# Side-chain changes in a minibinder against phage repressor protein CI

The starting design is a 66-residue, three-helix minibinder lying against phage repressor protein CI.

Target sequence: MDFSSGGKKVIERLVEAYGFTTRQALCDHLGVSKSTMATRYMRDIFPADWVLQCAMETGISIDWLVSGKGELIKNTETTLIDVETHELKNGDSVELGTHKIDPILLPRKTKSPLAILANQQIYICDREDVIISDGQWLVEIEGKLSIKKINLIPVKKVMVTGEGFSFKCGINDIKPVAKVHCVISEV

Starting design: SSIFRQIFEFLLYFVEYSDDEEQYRAIRRVLKRIARKADRKDRKRYKQILKAFEKLWKEKKRRRRR

This is the structural model for those sequences.
Amino acid sequence: MDFSSGGKKVIERLVEAYGFTTRQALCDHLGVSKSTMATRYMRDIFPADWVLQCAMETGISIDWLVSGKGELIKNTETTLIDVETHELKNGDSVELGTHKIDPILLPRKTKSPLAILANQQIYICDREDVIISDGQWLVEIEGKLSIKKINLIPVKKVMVTGEGFSFKCGINDIKPVAKVHCVISEV
Amino acid sequence: SSIFRQIFEFLLYFVEYSDDEEQYRAIRRVLKRIARKADRKDRKRYKQILKAFEKLWKEKKRRRRR
Repeated sequence: MDFSSGGKKVIERLVEAYGFTTRQALCDHLGVSKSTMATRYMRDIFPADWVLQCAMETGISIDWLVSGKGELIKNTETTLIDVETHELKNGDSVELGTHKIDPILLPRKTKSPLAILANQQIYICDREDVIISDGQWLVEIEGKLSIKKINLIPVKKVMVTGEGFSFKCGINDIKPVAKVHCVISEV
Repeated sequence: SSIFRQIFEFLLYFVEYSDDEEQYRAIRRVLKRIARKADRKDRKRYKQILKAFEKLWKEKKRRRRR
């Protein structure tokens, strides 16, 4: 990491990181004068304090801010989220409280995260209000909860796949509870 | 992977490769200001980072005095 130069490019990345379009907007946010910004920009002065502030406020990677390597990610991977956690025992859900999970384990647009412990695995799900689609799901069938693979079949039917067996039923014979997006297994 | 690890690594590079006292003081102000806005757990972590940064900076200055 070189603190002797590269300040222009870093300042440009700071503008982008905050979602601004001008250096003036960056000045206003940082609480610095136009002359201070112009001096650091024109003299290529590395703005170590502003890099630190941006990383702390936005969670954007310092490596990206300093060098431009990788992608701009604004979802603050440093902020853990609380995820409701349940264990499945004999088709029943046992609430275990909430656990803090790195949002990198979830799809970007997860609305209602849920962690399910079953089958010596952890299933990270979303309780989104959506129509059944192909994939793994937490479903309720005849009052019992389980993780199943669901494949849609023409004329409102589904193929339900469990451990060692499959069966067909009507789409209304299953109650979708949450779609599985991530599985964590002990190997 | 944590923001705290990235911040501390950045500060270590600054201590090793910079002698800019003005930037040192500016970094301290940023750490203090942002830490005050953080929740209680994160605030303790930022305070530990700040103290370590200050200690390393002072040690570097002592080693470089004649």

Helix 1 meets a largely hydrophobic target surface that includes Met1, Phe3, Leu52 and Ile62. Helix 2 runs along the target helix bearing Asp49, Gln53 and Met56, and helix 3 touches the same Met56. Nothing here was made or tested; all structures and binding effects are computed. Each trial modifies the best design so far, called the baseline.

## Trial 1

The binder takes glutamate in place of Arg5 and tyrosine in place of Lys41, neither of which steadily touches the target. Next to the baseline, this variant is predicted to bind better, and both changes are kept. Glu5 makes no lasting contact, while Tyr41 packs against target Pro103. The ring may add nonpolar contact, though its effect is not isolated.

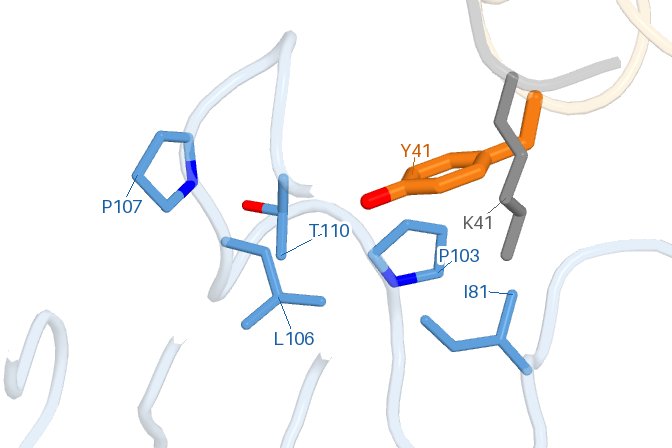
Tyrosine in place of Lys41 near target Ile81 and Pro103, with the old side chain gray, the new one orange and target residues blue. Here and below, any dashes link polar atoms that lie close in one sampled model; only those that persist from model to model count as bonds in the text.

## Trial 2

Phenylalanine goes in place of Ile7, which contacts target Leu52, Met56 and Ile62, and tyrosine in place of Phe10, which sits among target Met1, Phe3, Phe46, Ala48, Val51 and Ile62. With these changes, predicted affinity falls, and the baseline stands. Both residues keep those partners, and Tyr10 adds target Leu52 and a hydrogen bond to the Ala48 backbone. However, binder Ile3, Tyr17 and Ile27 lose contacts, suggesting that extra bulk disturbs the fit.

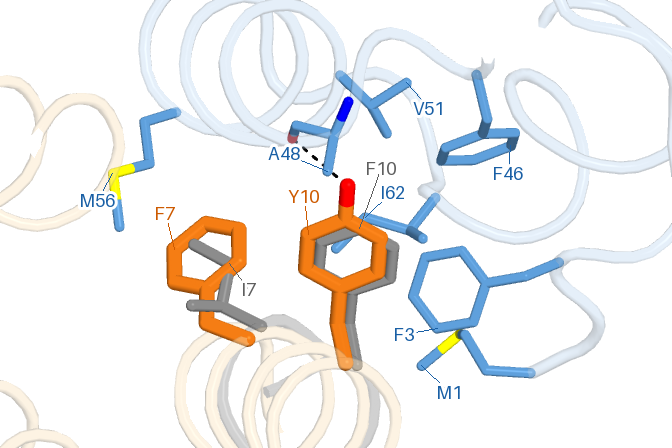
Tyrosine in place of Phe10 and phenylalanine in place of Ile7, with target Phe3, Ala48, Met56 and Ile62.

## Trial 3

Alanine goes in place of Val30, which rests on target Leu52 and Gln53, and glutamine in place of Asp42, which has no steady partner. According to the model, the pair greatly decreases binding and is discarded. Gln42 stays uninvolved, Ala30 only grazes target Asp49, and binder Gln23 loses its hydrogen bonds to that aspartate. Alanine is probably too small to seat helix 2.

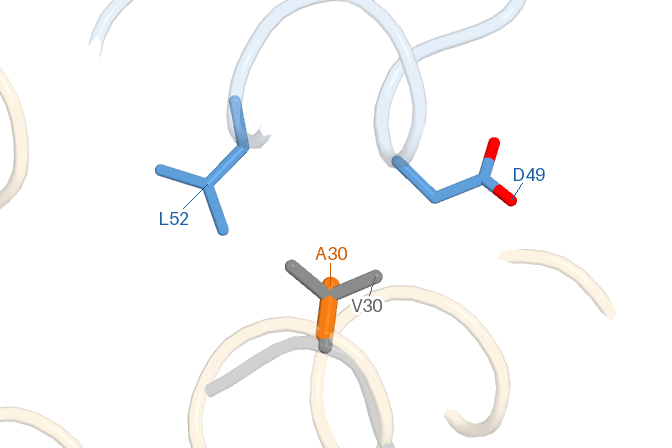
Alanine in place of Val30, beside target Asp49 and Leu52.

## Trial 4

The changes are aspartate in place of Ile3, which touches target Gly59 and Thr78, and threonine in place of Phe14, which touches target Phe3 and Ala48. Relative to the baseline, they make the predicted interaction weaker and are dropped. Asp3 holds no contact, and Thr14 retains only Ala48. The binder shifts, and its Gln6 loses a hydrogen bond to the target Ile62 backbone. Reduced hydrophobic packing along helix 1 is a plausible cause.

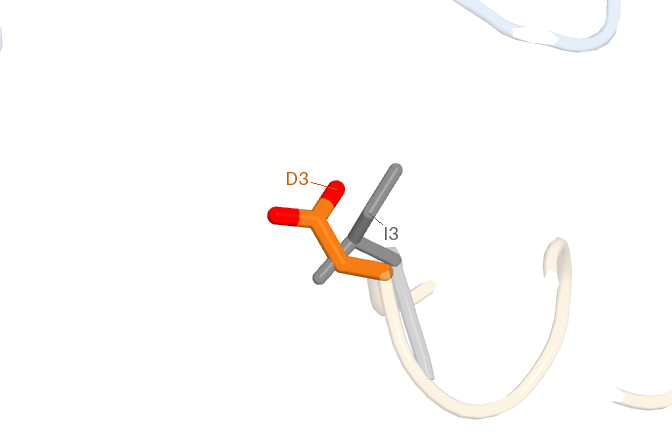
Aspartate in place of Ile3, with no target residue close enough to draw.

## Trial 5

Tyrosine goes in place of Ile7, which contacts target Leu52, Met56 and Ile62, and valine in place of Ile27, which contacts target Ala48, Asp49 and Leu52. Per the model, binding moves downward, so neither is kept. Tyr7 retains its partners, but Val27 no longer reaches Leu52, and the backbone hydrogen bond from binder Gln6 disappears. A ring at position 7 may be too bulky, or valine too short.

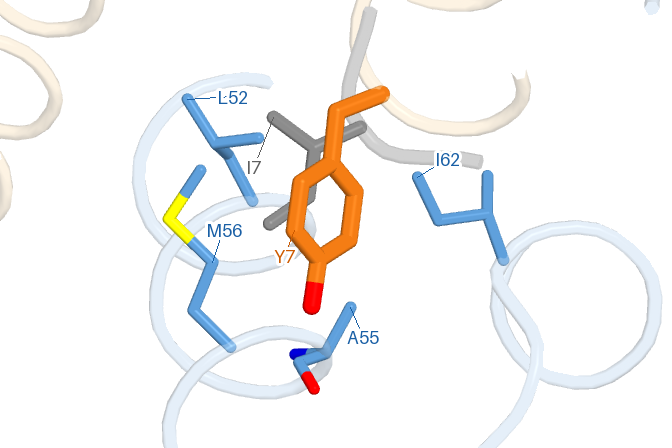
Tyrosine in place of Ile7, with target Leu52, Ala55, Met56 and Ile62.

## Trial 6

The only change is aspartate in place of Tyr17, which leans on target Phe3. This variant is predicted to bind better than the baseline and replaces it. Asp17 still touches Phe3 and adds a hydrogen bond to the backbone of target Met1. A short hydrogen-bond acceptor appears to suit this end of the target chain.

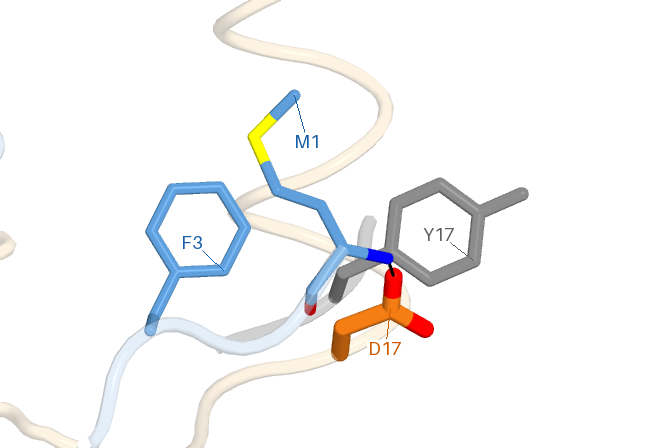
Aspartate in place of Tyr17, beside target Met1 and Phe3.

## Trial 7

Glutamine goes in place of both Tyr13, which covers target Met1 and Phe3, and Arg33, which hydrogen-bonds to target Gln53. Predicted affinity falls sharply, and the baseline is retained. Gln13 keeps only Phe3, and Gln33 has no steady partner. Losing the aromatic cover, the hydrogen bond or both could be responsible.

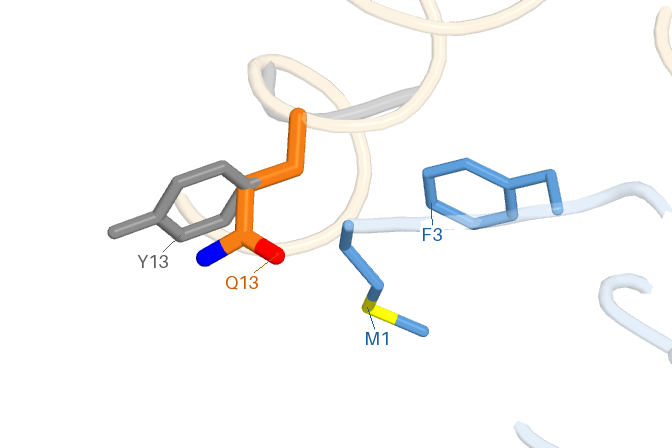
Glutamine in place of Tyr13, beside target Met1 and Phe3.

## Trial 8

The binder takes glutamate in place of Ile34, which lies against target Gln53, Met56 and Glu57, and arginine in place of Lys44, which has no steady contact. According to the model, binding is essentially unaffected, and the baseline stays. Arg44 remains free, while Glu34 keeps the same partners but brings like charge near Glu57. A new salt bridge between binder Lys37 and target Glu57 may offset the repulsion.

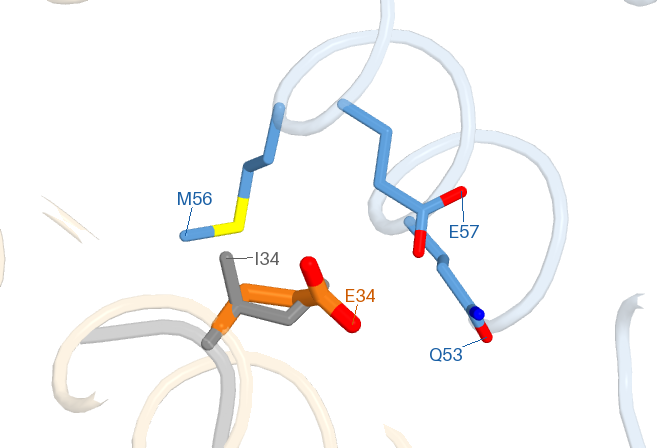
Glutamate in place of Ile34, with target Gln53, Met56 and Glu57.

## Trial 9

Tyrosine goes in place of both Leu11, which only brushes target Leu52, and Phe14, which contacts target Phe3 and Ala48. The pair makes the predicted interaction much weaker and is rejected. The binder cannot be placed reliably, so contacts offer no explanation.

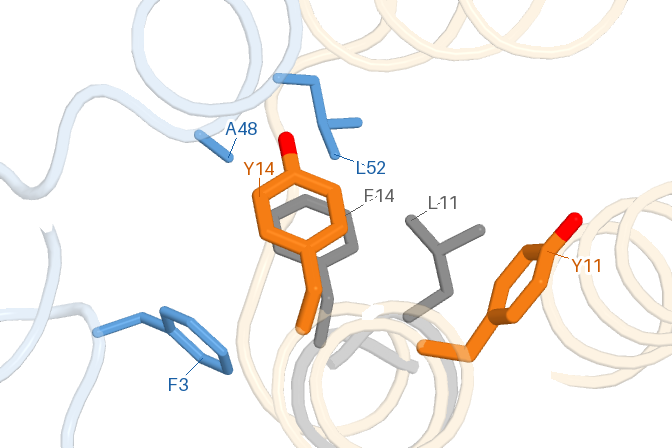
Tyrosine in place of Leu11 and Phe14, with target Phe3, Ala48 and Leu52.

## Trial 10

Arginine goes in place of Lys44 and alanine in place of Gln48, both helix 3 residues without steady target contacts. Per the model, binding moves neither appreciably up nor down, and the baseline stands. Neither replacement engages the target, which probably explains the tolerance.

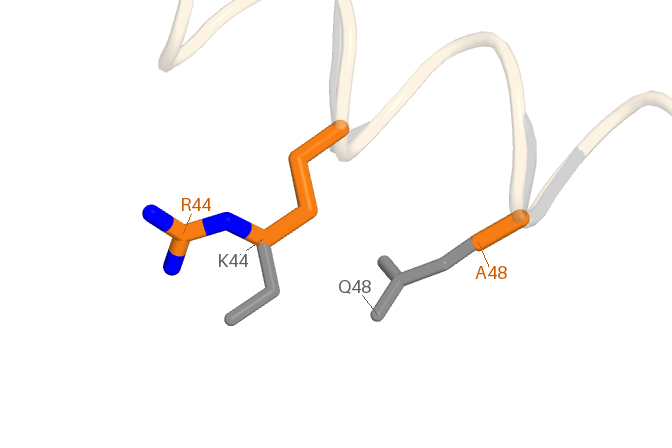
Arginine in place of Lys44 and alanine in place of Gln48, with no target residue close enough to draw.

## Trial 11

The single change is tyrosine in place of Leu11, which lightly touches target Leu52. Next to the baseline, the variant is predicted to bind far worse and is discarded. Tyr11 packs against Leu52, but the binder shifts, and its Ile3, Ile27 and Ile34 lose contacts. The ring seems to wedge the binder out of position, and may account for much of the loss in trial 9.

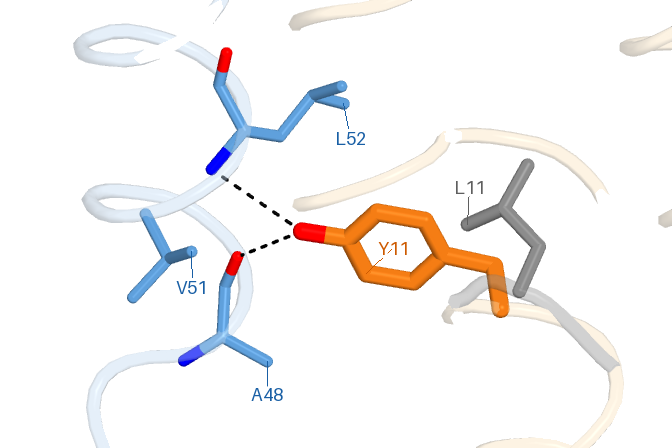
Tyrosine in place of Leu11, with target Ala48, Val51 and Leu52.

## Trial 12

Glutamate goes in place of Arg33, which hydrogen-bonds to target Gln53, and valine in place of Ile34, which contacts target Gln53, Met56 and Glu57. Predicted affinity stays about where it was, and neither change is adopted. Glu33 has no steady partner, and Val34 keeps only Met56. The hydrogen bond thus looks dispensable, pointing to binder Tyr13 as the likelier source of the loss in trial 7.

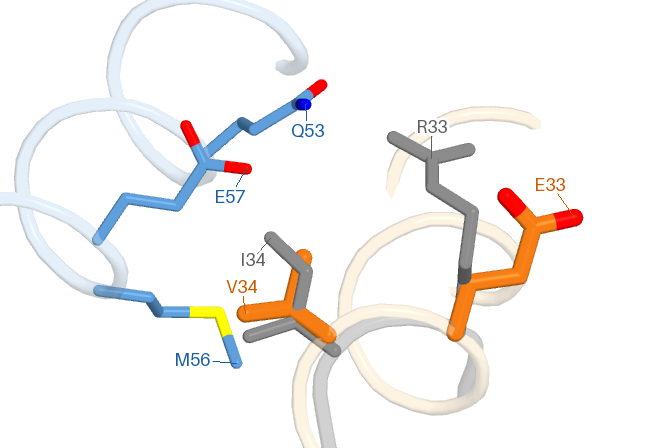
Valine in place of Ile34 and glutamate in place of Arg33, near target Gln53, Met56 and Glu57.

## Trial 13

The sole change is arginine in place of Lys44, which has no lasting target partner. According to the model, binding is practically unaffected, and the baseline remains. Arg44 preserves the charge and also stays clear of the target, presumably leaving little to alter.

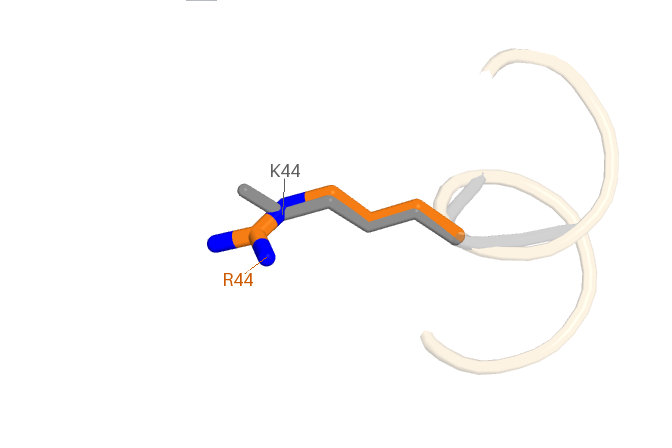
Arginine in place of Lys44, with no target residue close enough to draw.

## Trial 14

Arginine goes in place of Phe10, nestled in the hydrophobic pocket around target Phe46, Val51 and Ile62, and threonine in place of Gln23, which hydrogen-bonds to the side chain and backbone of target Asp49. The predicted interaction becomes far weaker, and both are dropped. No reliable binding arrangement emerges. Burying a charge in that pocket is probably costly, although the threonine may contribute.

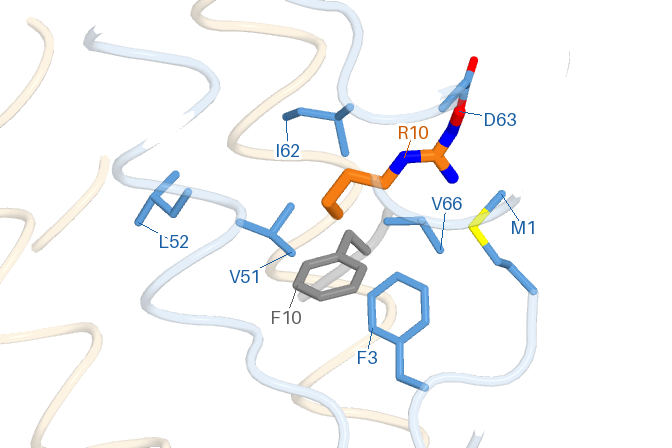
Arginine in place of Phe10, with target Met1, Phe3, Val51, Leu52 and Ile62.

## Trial 15

The changes are arginine in place of Tyr13, which covers target Met1 and Phe3, and glycine in place of Tyr46, which touches target Met56. Per the model, binding moves downward, and the baseline is retained. Arg13 keeps only Phe3, as glutamine did, and Gly46 loses Met56. Either missing ring could matter, and glycine may also loosen helix 3.

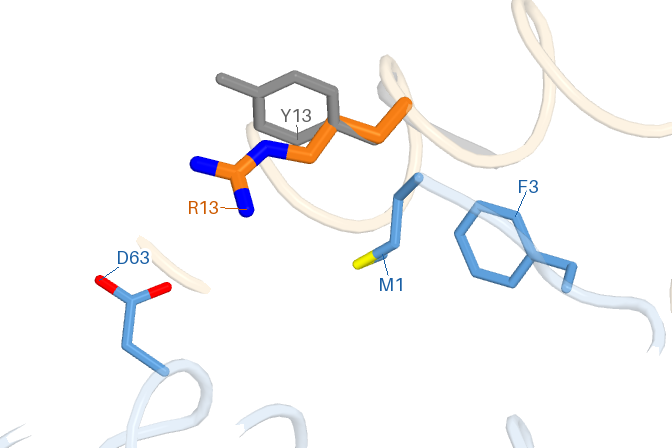
Arginine in place of Tyr13, with target Met1, Phe3 and Asp63.

## Trial 16

Methionine goes in place of Gln23, which hydrogen-bonds to target Asp49, and leucine in place of Ile27, which contacts target Ala48, Asp49 and Leu52. The variant is predicted to bind better and becomes the baseline. Met23 trades the hydrogen bonds for packing on Ala48 and Asp49, and Leu27 keeps the isoleucine's partners. Binder Ile7 and Val30 gain contacts, while Phe14 loses target Ala48. The pair may fit more snugly, but neither change can be credited alone.

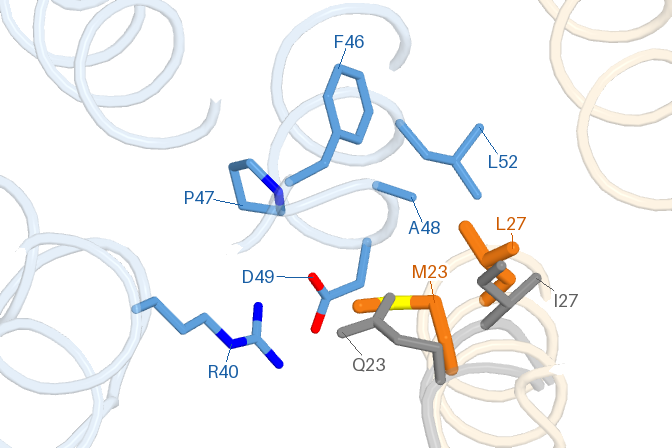
Methionine in place of Gln23 and leucine in place of Ile27, with target Phe46, Ala48, Asp49 and Leu52.

## The resulting design

The best design comes from trial 16 and carries Glu5, Asp17, Met23, Leu27 and Tyr41, the last now resting on target Ile81. Its interface is modelled with confidence, and it is predicted to bind far better than the starting design.

Final sequence: SSIFEQIFEFLLYFVEDSDDEEMYRALRRVLKRIARKADRYDRKRYKQILKAFEKLWKEKKRRRRR

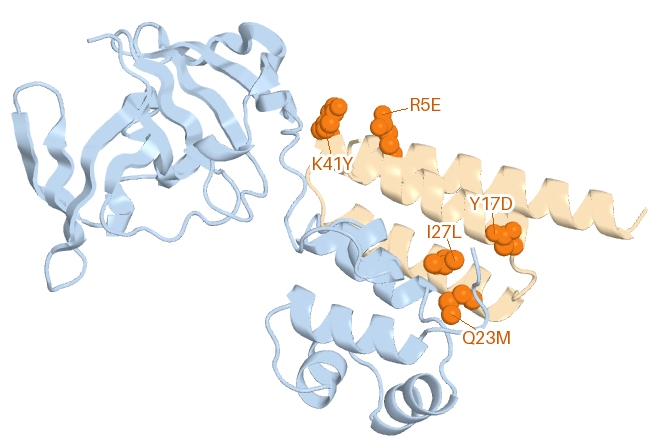
The final complex, with the target pale blue, the binder pale orange and side chains that differ from the start as orange spheres.

## What the predictions favor

The predictions favor closely fitted hydrophobic side chains. On binder helix 1, Phe10 fills the pocket, Tyr13 and Phe14 cover target Phe3, and Ile3 and Ile7 pack around target Ala55, while Asp17 hydrogen-bonds to the target Met1 backbone. On helix 2, Met23, Leu27 and Val30 follow the target surface from Ala48 to Gln53. Binder positions 33, 34, 44 and 48 tolerate some substitutions.

The clearest thing to avoid is tyrosine at binder position 11. Evidence from paired changes also argues against rings at 7, charge or added bulk at 10, polar replacements at 3, 13 and 14, and smaller side chains at 27, 30 and 46.